Designing a nanobody against a Novosphingobium response regulator receiver protein

The target was a response regulator receiver protein from Novosphingobium, possibly a single domain of it. The site covered an acidic helix, the neighbouring strand and loop, and a second helix bearing small side chains.

Target: MERTTPTVLVIDDVAEIVEELLTLLSLREISATGAHSLDGAIGALENAPQIRVIACDVRLGKESGFDICDRIRTHPRLKARNFAYIFISGDPMRLNQASHLPKHSILTKPVEPRALIELLREKLDAMRTIG

Starting nanobody: QVQLVESGGGLVQAGGSLRLSCAASGYTSNILAMGWFRQAPGKEREGVAAMRLKGGTTLYADSVKGRFTISRDKGKNTVYLQMDSLKPEDTATYYCAALTIDSPSMFHWHWGQGTQVTVSS

Modelled complex:
Amino acid sequence: MERTTPTVLVIDDVAEIVEELLTLLSLREISATGAHSLDGAIGALENAPQIRVIACDVRLGKESGFDICDRIRTHPRLKARNFAYIFISGDPMRLNQASHLPKHSILTKPVEPRALIELLREKLDAMRTIG
Amino acid sequence: QVQLVESGGGLVQAGGSLRLSCAASGYTSNILAMGWFRQAPGKEREGVAAMRLKGGTTLYADSVKGRFTISRDKGKNTVYLQMDSLKPEDTATYYCAALTIDSPSMFHWHWGQGTQVTVSS
């Protein structure tokens, strides 16, 4: 029985981090799913049309988390959907590329769980008001 | 695919206790966490308690902390929810859930059929 309609996608290349966050969010009334690669993230977005917020680690092994934006923009079905983005980074100096990215928020590592939850709720509330 | 079977629901007076059980079978090697969710009529499903199977870390919703305890059998994919000091607002269908990691690198929650808990005043 598929009883959950996720509104948040969490992306980190370390599967244990995704598992920890999904477990935490499930207990804070945030319906979320996860992926540990960009390919997995695209699959999750295709399977869950209600996802409105993407929280993504900037470093995904050898890939950049910022690449999710280009993947969505060029995807035949996902390009029509609107997302709010949260990027999670250990190096704030690499975040100066914001001029070519869609509107986004940034969390600096180490991520405090309360800060992530508050930001997710803020983004979800903003998306509900618009749509 | 994992199969989840709940048991232990029922009718109980406020202040009473119940113990729910959930056994996972089938493909269980990819389970990362198990837990309990609940849904009252007219309300959204909410998480109650979860346990990460690696390391045994437990997490609780604020509404049940100090009253509910999640536990597991060692070496088995069976989890329990001990519910003490029950209140009428705990009345809900309780679902066992398992978080799995699937190919191609996606995470998925699987749900049981649910068991009814009714707390009378």

Numbering is sequential along each chain, with no antibody scheme. Mutations always refer to the binder, and each mutant was compared with the baseline, the best design up to that point. However plausible they look, the structures and outcomes were computed, not measured.

1. Arg52→Asn and Ser105→Ala changed a CDR2 residue salt-bridged to target Glu19 and a CDR3 residue hydrogen-bonded to target His36. Against the starting design, predicted binding was far weaker. No reliable binding geometry emerged. Losing the charge pair may have hurt, but neither mutation was tested alone.

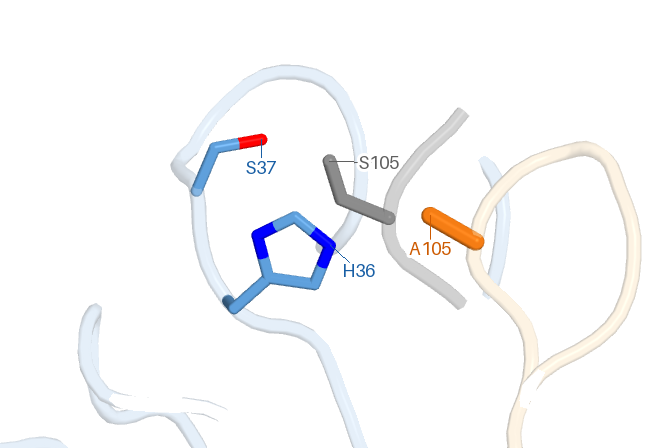
Ser105→Ala beside target His36 and Ser37, with the old side chain gray, the new one orange and target residues blue. Dashes in these pictures mark polar contacts in a single prediction; some don't hold up in repeat predictions, and the text doesn't count them.

2. Leu32→Lys in CDR1 replaced a side chain resting on target Glu19, and Ser105→Gly removed one bonded to target His36. Modelled binding was far superior, and this became the baseline. Lys32 still lay against Glu19, Gly105 kept the backbone bond to His36, and the backbone of binder Pro104 gained a bond to target Ser37. Positive charge near the acidic helix and a more flexible loop could both have helped.

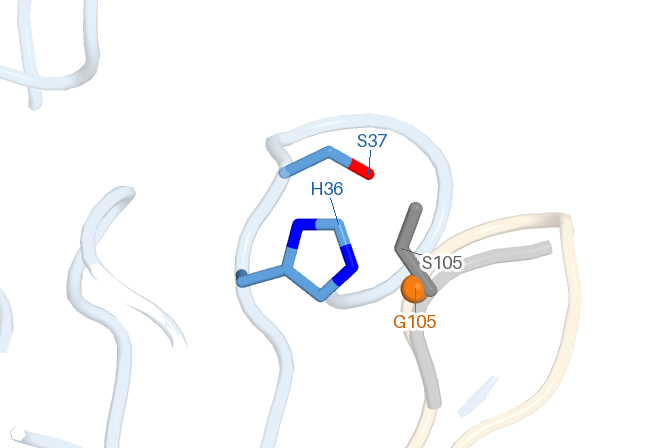
Ser105→Gly beside target His36 and Ser37.

3. Pro104→Gly altered the residue bonded to target Ser37. Phe107→Val removed a ring nestled among target Ala15, Val18, Glu19, Leu22 and Gly34 through His36. The predicted effect was a large drop in binding. The binder shifted, Gly104 had no stable contact, and Val107 reached only target Leu22. Short, branched valine probably anchored the loop poorly.

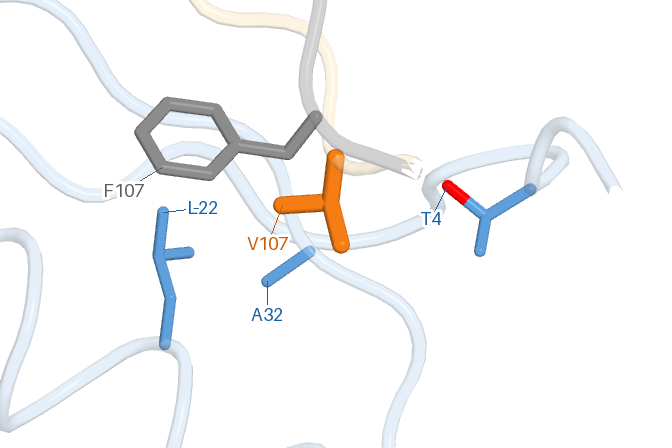
Phe107→Val near target Thr4, Leu22 and Ala32, with the old binder superimposed on the new pose.

4. Ile101→Leu changed a contact with target His36, and Met106→Tyr one with target Gly40, Gly43 and Ala44. With this pair, the binder was expected to bind more tightly, and both were carried forward. Leu101 stayed on His36, while Tyr106 also reached target Ala35 and hydrogen-bonded to target Asn47. Those small helix residues plausibly left room for a flat ring, though Leu101 may share the credit.

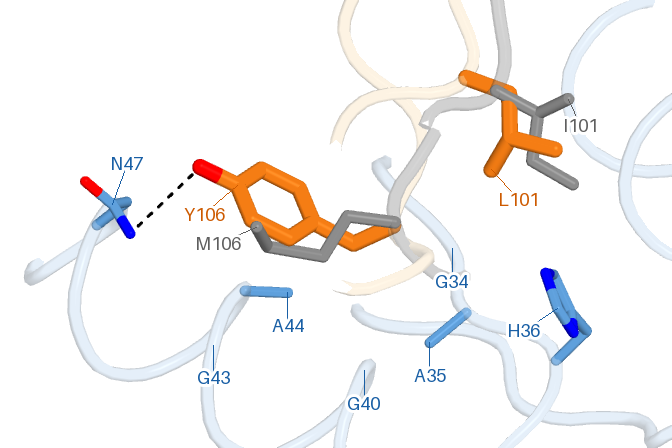
Met106→Tyr and Ile101→Leu with target His36, Gly40, Gly43, Ala44 and Asn47.

5. Ala33→Val enlarged a residue grazing target Thr23, and Phe107→Leu replaced the ring lying against the acidic helix. Predicted engagement faded. Leu107 kept the backbone bonds to target Thr33 and Gly34 but left the helix for target His36, while Val33 made only glancing contacts. Either mutation could have been responsible.

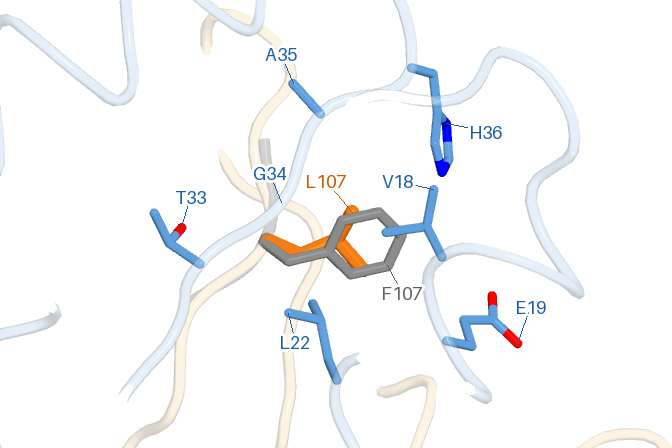
Phe107→Leu among target Val18, Glu19, Leu22, Gly34 and His36.

6. Phe107→His changed the same ring, and His108→Tyr a residue brushing target Thr33. Versus the baseline, computed binding was far weaker. His107 retained the strand bonds and hydrogen-bonded to target Glu19, and Tyr108 remained peripheral. Burying a polar ring against target Val18 and Leu22 may have cost more than the new bond repaid.

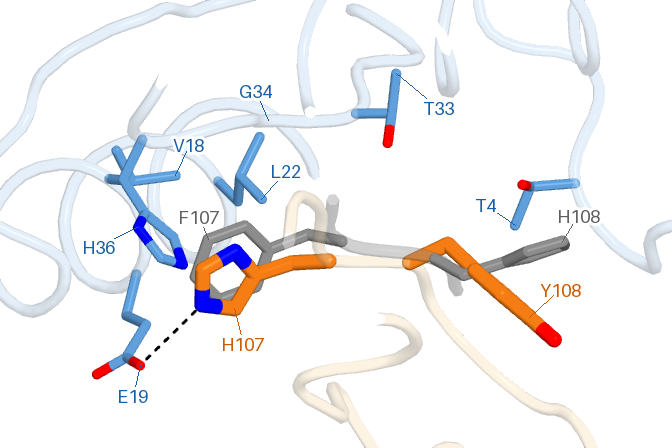
Phe107→His and His108→Tyr with target Thr4, Val18, Glu19, Leu22 and Thr33.

7. Pro104→Tyr, Gly105→Asn and Phe107→Trp changed, respectively, a light contact around target Gly40, the backbone partner of target His36, and the ring between helix and strand. Set against the baseline, predicted binding was inferior. Tyr104 found no lasting partner, Asn105 lost the His36 bond, and Trp107 bonded to His36 but gave up both strand bonds. The added bulk probably kept the loop from seating closely.

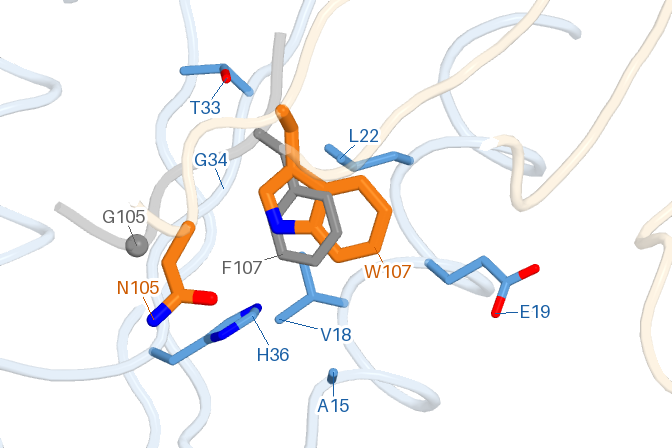
Phe107→Trp and Gly105→Asn with target Val18, Leu22, Thr33, Gly34 and His36.

8. Lys32→Arg, Ala33→Gln and Gly105→Asp involved residues facing target Glu19, Thr23 and His36, respectively. Modelled engagement was greatly reduced. Yet Arg32 formed salt bridges with target Glu16 and Glu19, Gln33 added hydrogen bonds, and Asp105 kept its backbone bond. The contacts did not explain the loss, although stripping water from polar groups can be costly.

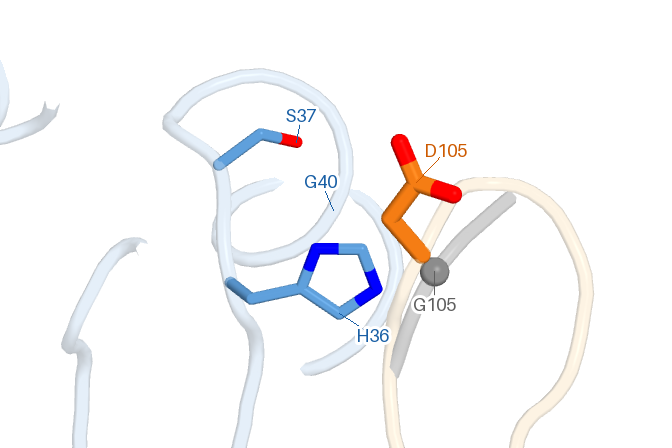
Gly105→Asp near target His36, Ser37 and Gly40.

9. Lys54→Arg changed a salt bridge to target Glu16, and Leu101→Lys a contact with target His36. The mutant was predicted to bind less tightly. Arg54 held no consistent contact, and Lys101 only skimmed target Ala15 and His36. Keeping the charge at 54 did not preserve the bridge, whose loss likely contributed.

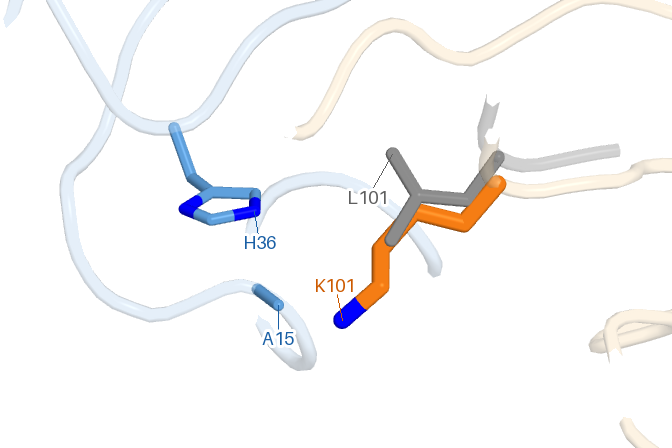
Leu101→Lys near target Ala15 and His36.

10. Leu59→Tyr altered a CDR2 contact with target Leu24 and Leu27, and His108→Gln a faint one with target Thr33. Predicted engagement remained about steady, so the baseline stayed. Tyr59 lay on target Thr23 and Leu27, Gln108 stayed marginal, and binder Tyr106 lost its bond to target Asn47. That bond was apparently dispensable here.

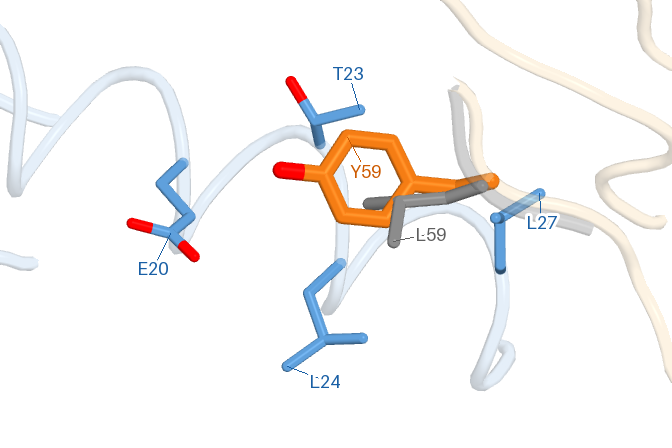
Leu59→Tyr against target Glu20, Thr23, Leu24 and Leu27.

11. Arg52→Lys replaced a residue bridging to target Glu19 and touching target Glu20, while His110→Tyr changed one without a regular partner. Predicted binding was weaker than the baseline's. Lys52 hardly reached Glu19, and Tyr110 just brushed target Met1. Arginine's longer reach and broad charged group probably mattered.

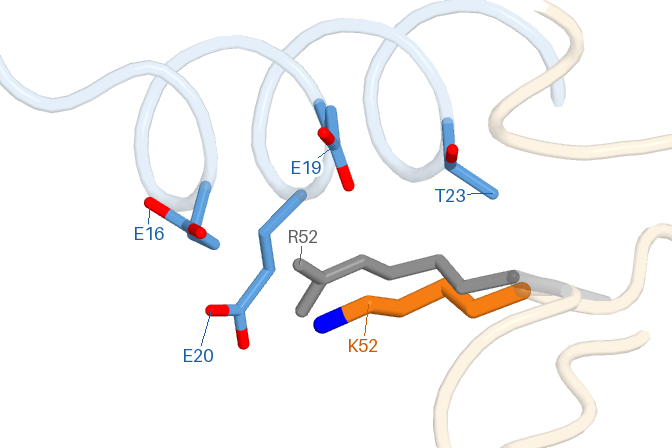
Arg52→Lys near target Glu16, Glu19, Glu20 and Thr23.

12. Lys54→Asp, Leu101→Pro and Phe107→Ala changed the partners of target Glu16, His36 and the patch around Leu22. Computed binding was far inferior, with no dependable placement of the binder. Charge repulsion, a constrained backbone and lost hydrophobic burial were all plausible causes.

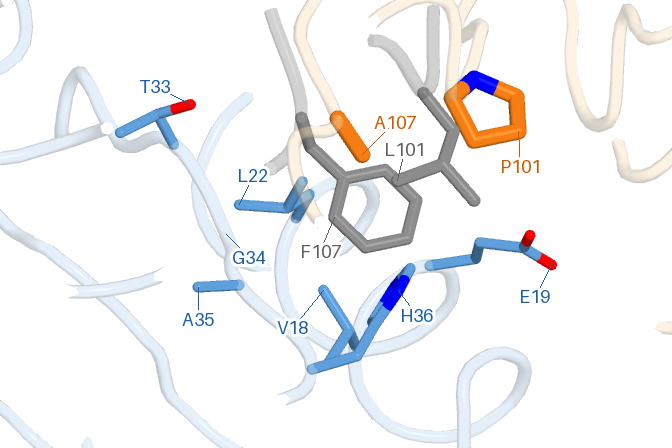
Phe107→Ala and Leu101→Pro with target Val18, Leu22, Gly34 and His36.

13. Lys32→Tyr changed a contact with target Glu19, and Tyr106→Val the ring spanning the second helix. The predicted effect was negligible, and neither was kept. Tyr32 covered target Ala15 and Glu19, Val106 retained only target Gly40 and Ala44, and binder Arg52 gained a bridge to target Glu20. Gains and losses may have cancelled.

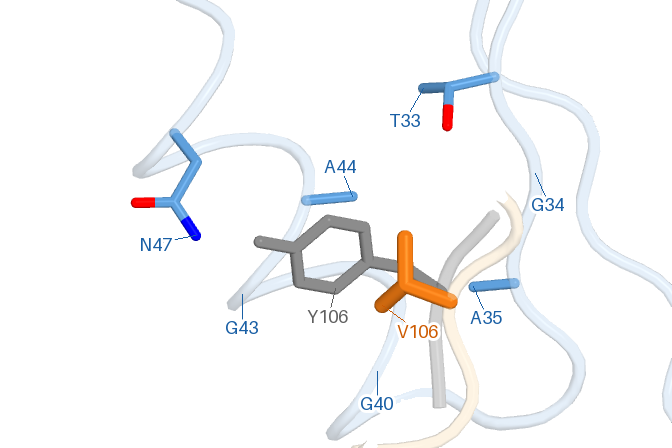
Tyr106→Val against target Gly40, Gly43, Ala44 and Asn47.

14. Phe107→Val and His108→Tyr changed neighbours that respectively bonded to and grazed target Thr33. Modelled engagement fell sharply. The binder adopted a different pose, with Val107 on target Thr4 and Tyr108 on target Met1 and Arg3. As in mutant 3, valine seemed unable to hold the strand pairing.

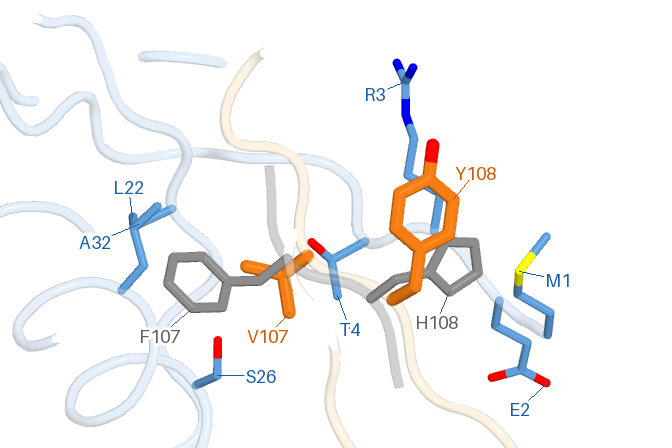
Phe107→Val and His108→Tyr near target Met1, Arg3, Thr4 and Leu22, with the old binder superimposed on the new pose.

15. Leu99→Val shortened a side chain touching target Glu19 and Leu22, and Gly105→Leu added one beside target His36. The mutant was expected to bind far less tightly and could not be placed with confidence. Crowding at 105 or poorer packing at 99 might explain it.

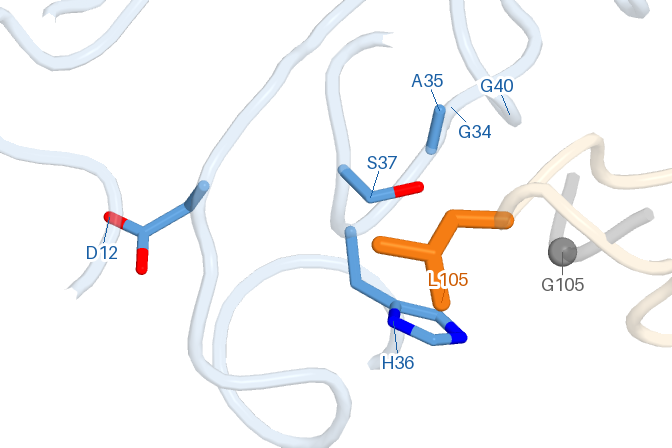
Gly105→Leu near target Gly34, His36, Ser37 and Gly40, with the mutant superimposed on the earlier pose.

16. Lys32→Arg, Leu59→Phe and Leu101→Tyr enlarged residues on target Glu19, the Leu24/Leu27 pair and His36, respectively. Predicted engagement weakened. Arg32 gained a salt bridge, Phe59 spread along the acidic helix, and Tyr101 hydrogen-bonded to His36, while binder Gly105 lost its own bond there. These mostly richer contacts gave no clear reason for the decline.

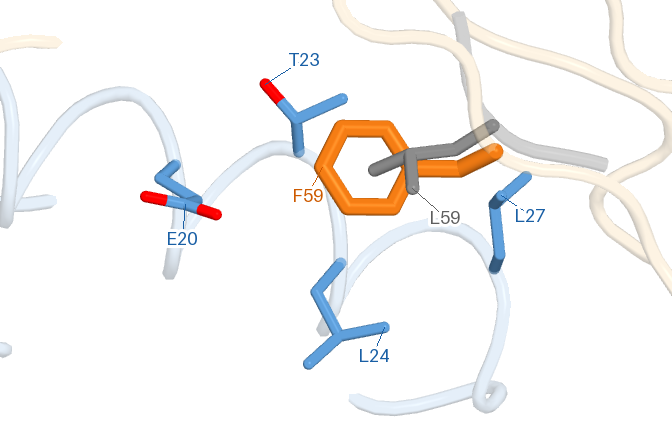
Leu59→Phe against target Glu20, Thr23, Leu24 and Leu27.

17. Asp102→Thr changed a residue with no settled contact, Pro104→Gly one skimming the area around target Gly40, and Phe107→Leu the ring on the acidic helix. Against the baseline, predicted binding was stronger, and all three were kept. Thr102 remained free, Gly104 grazed Gly40, and Leu107 kept both strand bonds and leaned on target His36, which binder Leu101 and Gly105 released. The contacts did not explain the gain. Since Leu107 also appeared in mutant 5, context seemed to matter, perhaps through loop flexibility or less negative charge near an acidic target.

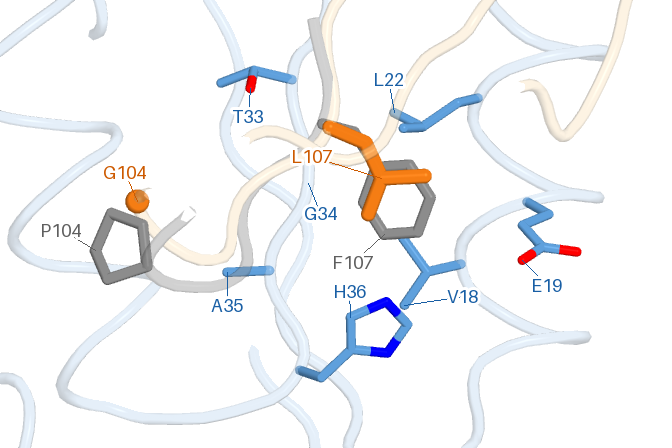
Phe107→Leu and Pro104→Gly with target Leu22, Thr33, Gly34 and His36.

Mutant 17 was the best overall, with a confidently modelled interface and far better predicted binding than the start. It carried Leu32→Lys, Ile101→Leu, Asp102→Thr, Pro104→Gly, Ser105→Gly, Met106→Tyr and Phe107→Leu.

Final design: QVQLVESGGGLVQAGGSLRLSCAASGYTSNIKAMGWFRQAPGKEREGVAAMRLKGGTTLYADSVKGRFTISRDKGKNTVYLQMDSLKPEDTATYYCAALTLTSGGYLHWHWGQGTQVTVSS

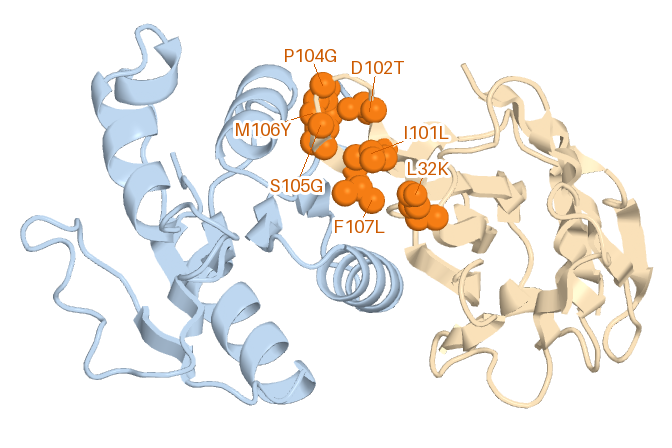
The final complex, with the target pale blue, the binder pale orange and side chains differing from the start as orange spheres.

Because mutations always came in groups, preferences at single positions are inferences. The predictions favored positive binder residues facing the acidic helix, especially Arg52 for target Glu19 and Lys54 for target Glu16, with Lys32 nearby. Binder Leu59 and Leu99 supplied hydrophobic packing on target Leu27 and Leu22, while binder Phe37 and Trp109 covered target Ser26.

In CDR3, they favored glycine at 105, tyrosine at 106 over the second helix, and phenylalanine or, in a suitable loop, leucine at 107, its backbone bonded to target Thr33 and Gly34. They disfavored designs that replaced Arg52 or Lys54, restored a side chain at 105, or put valine, alanine, histidine or tryptophan at 107. Extra contacts alone were a poor guide to better predicted binding.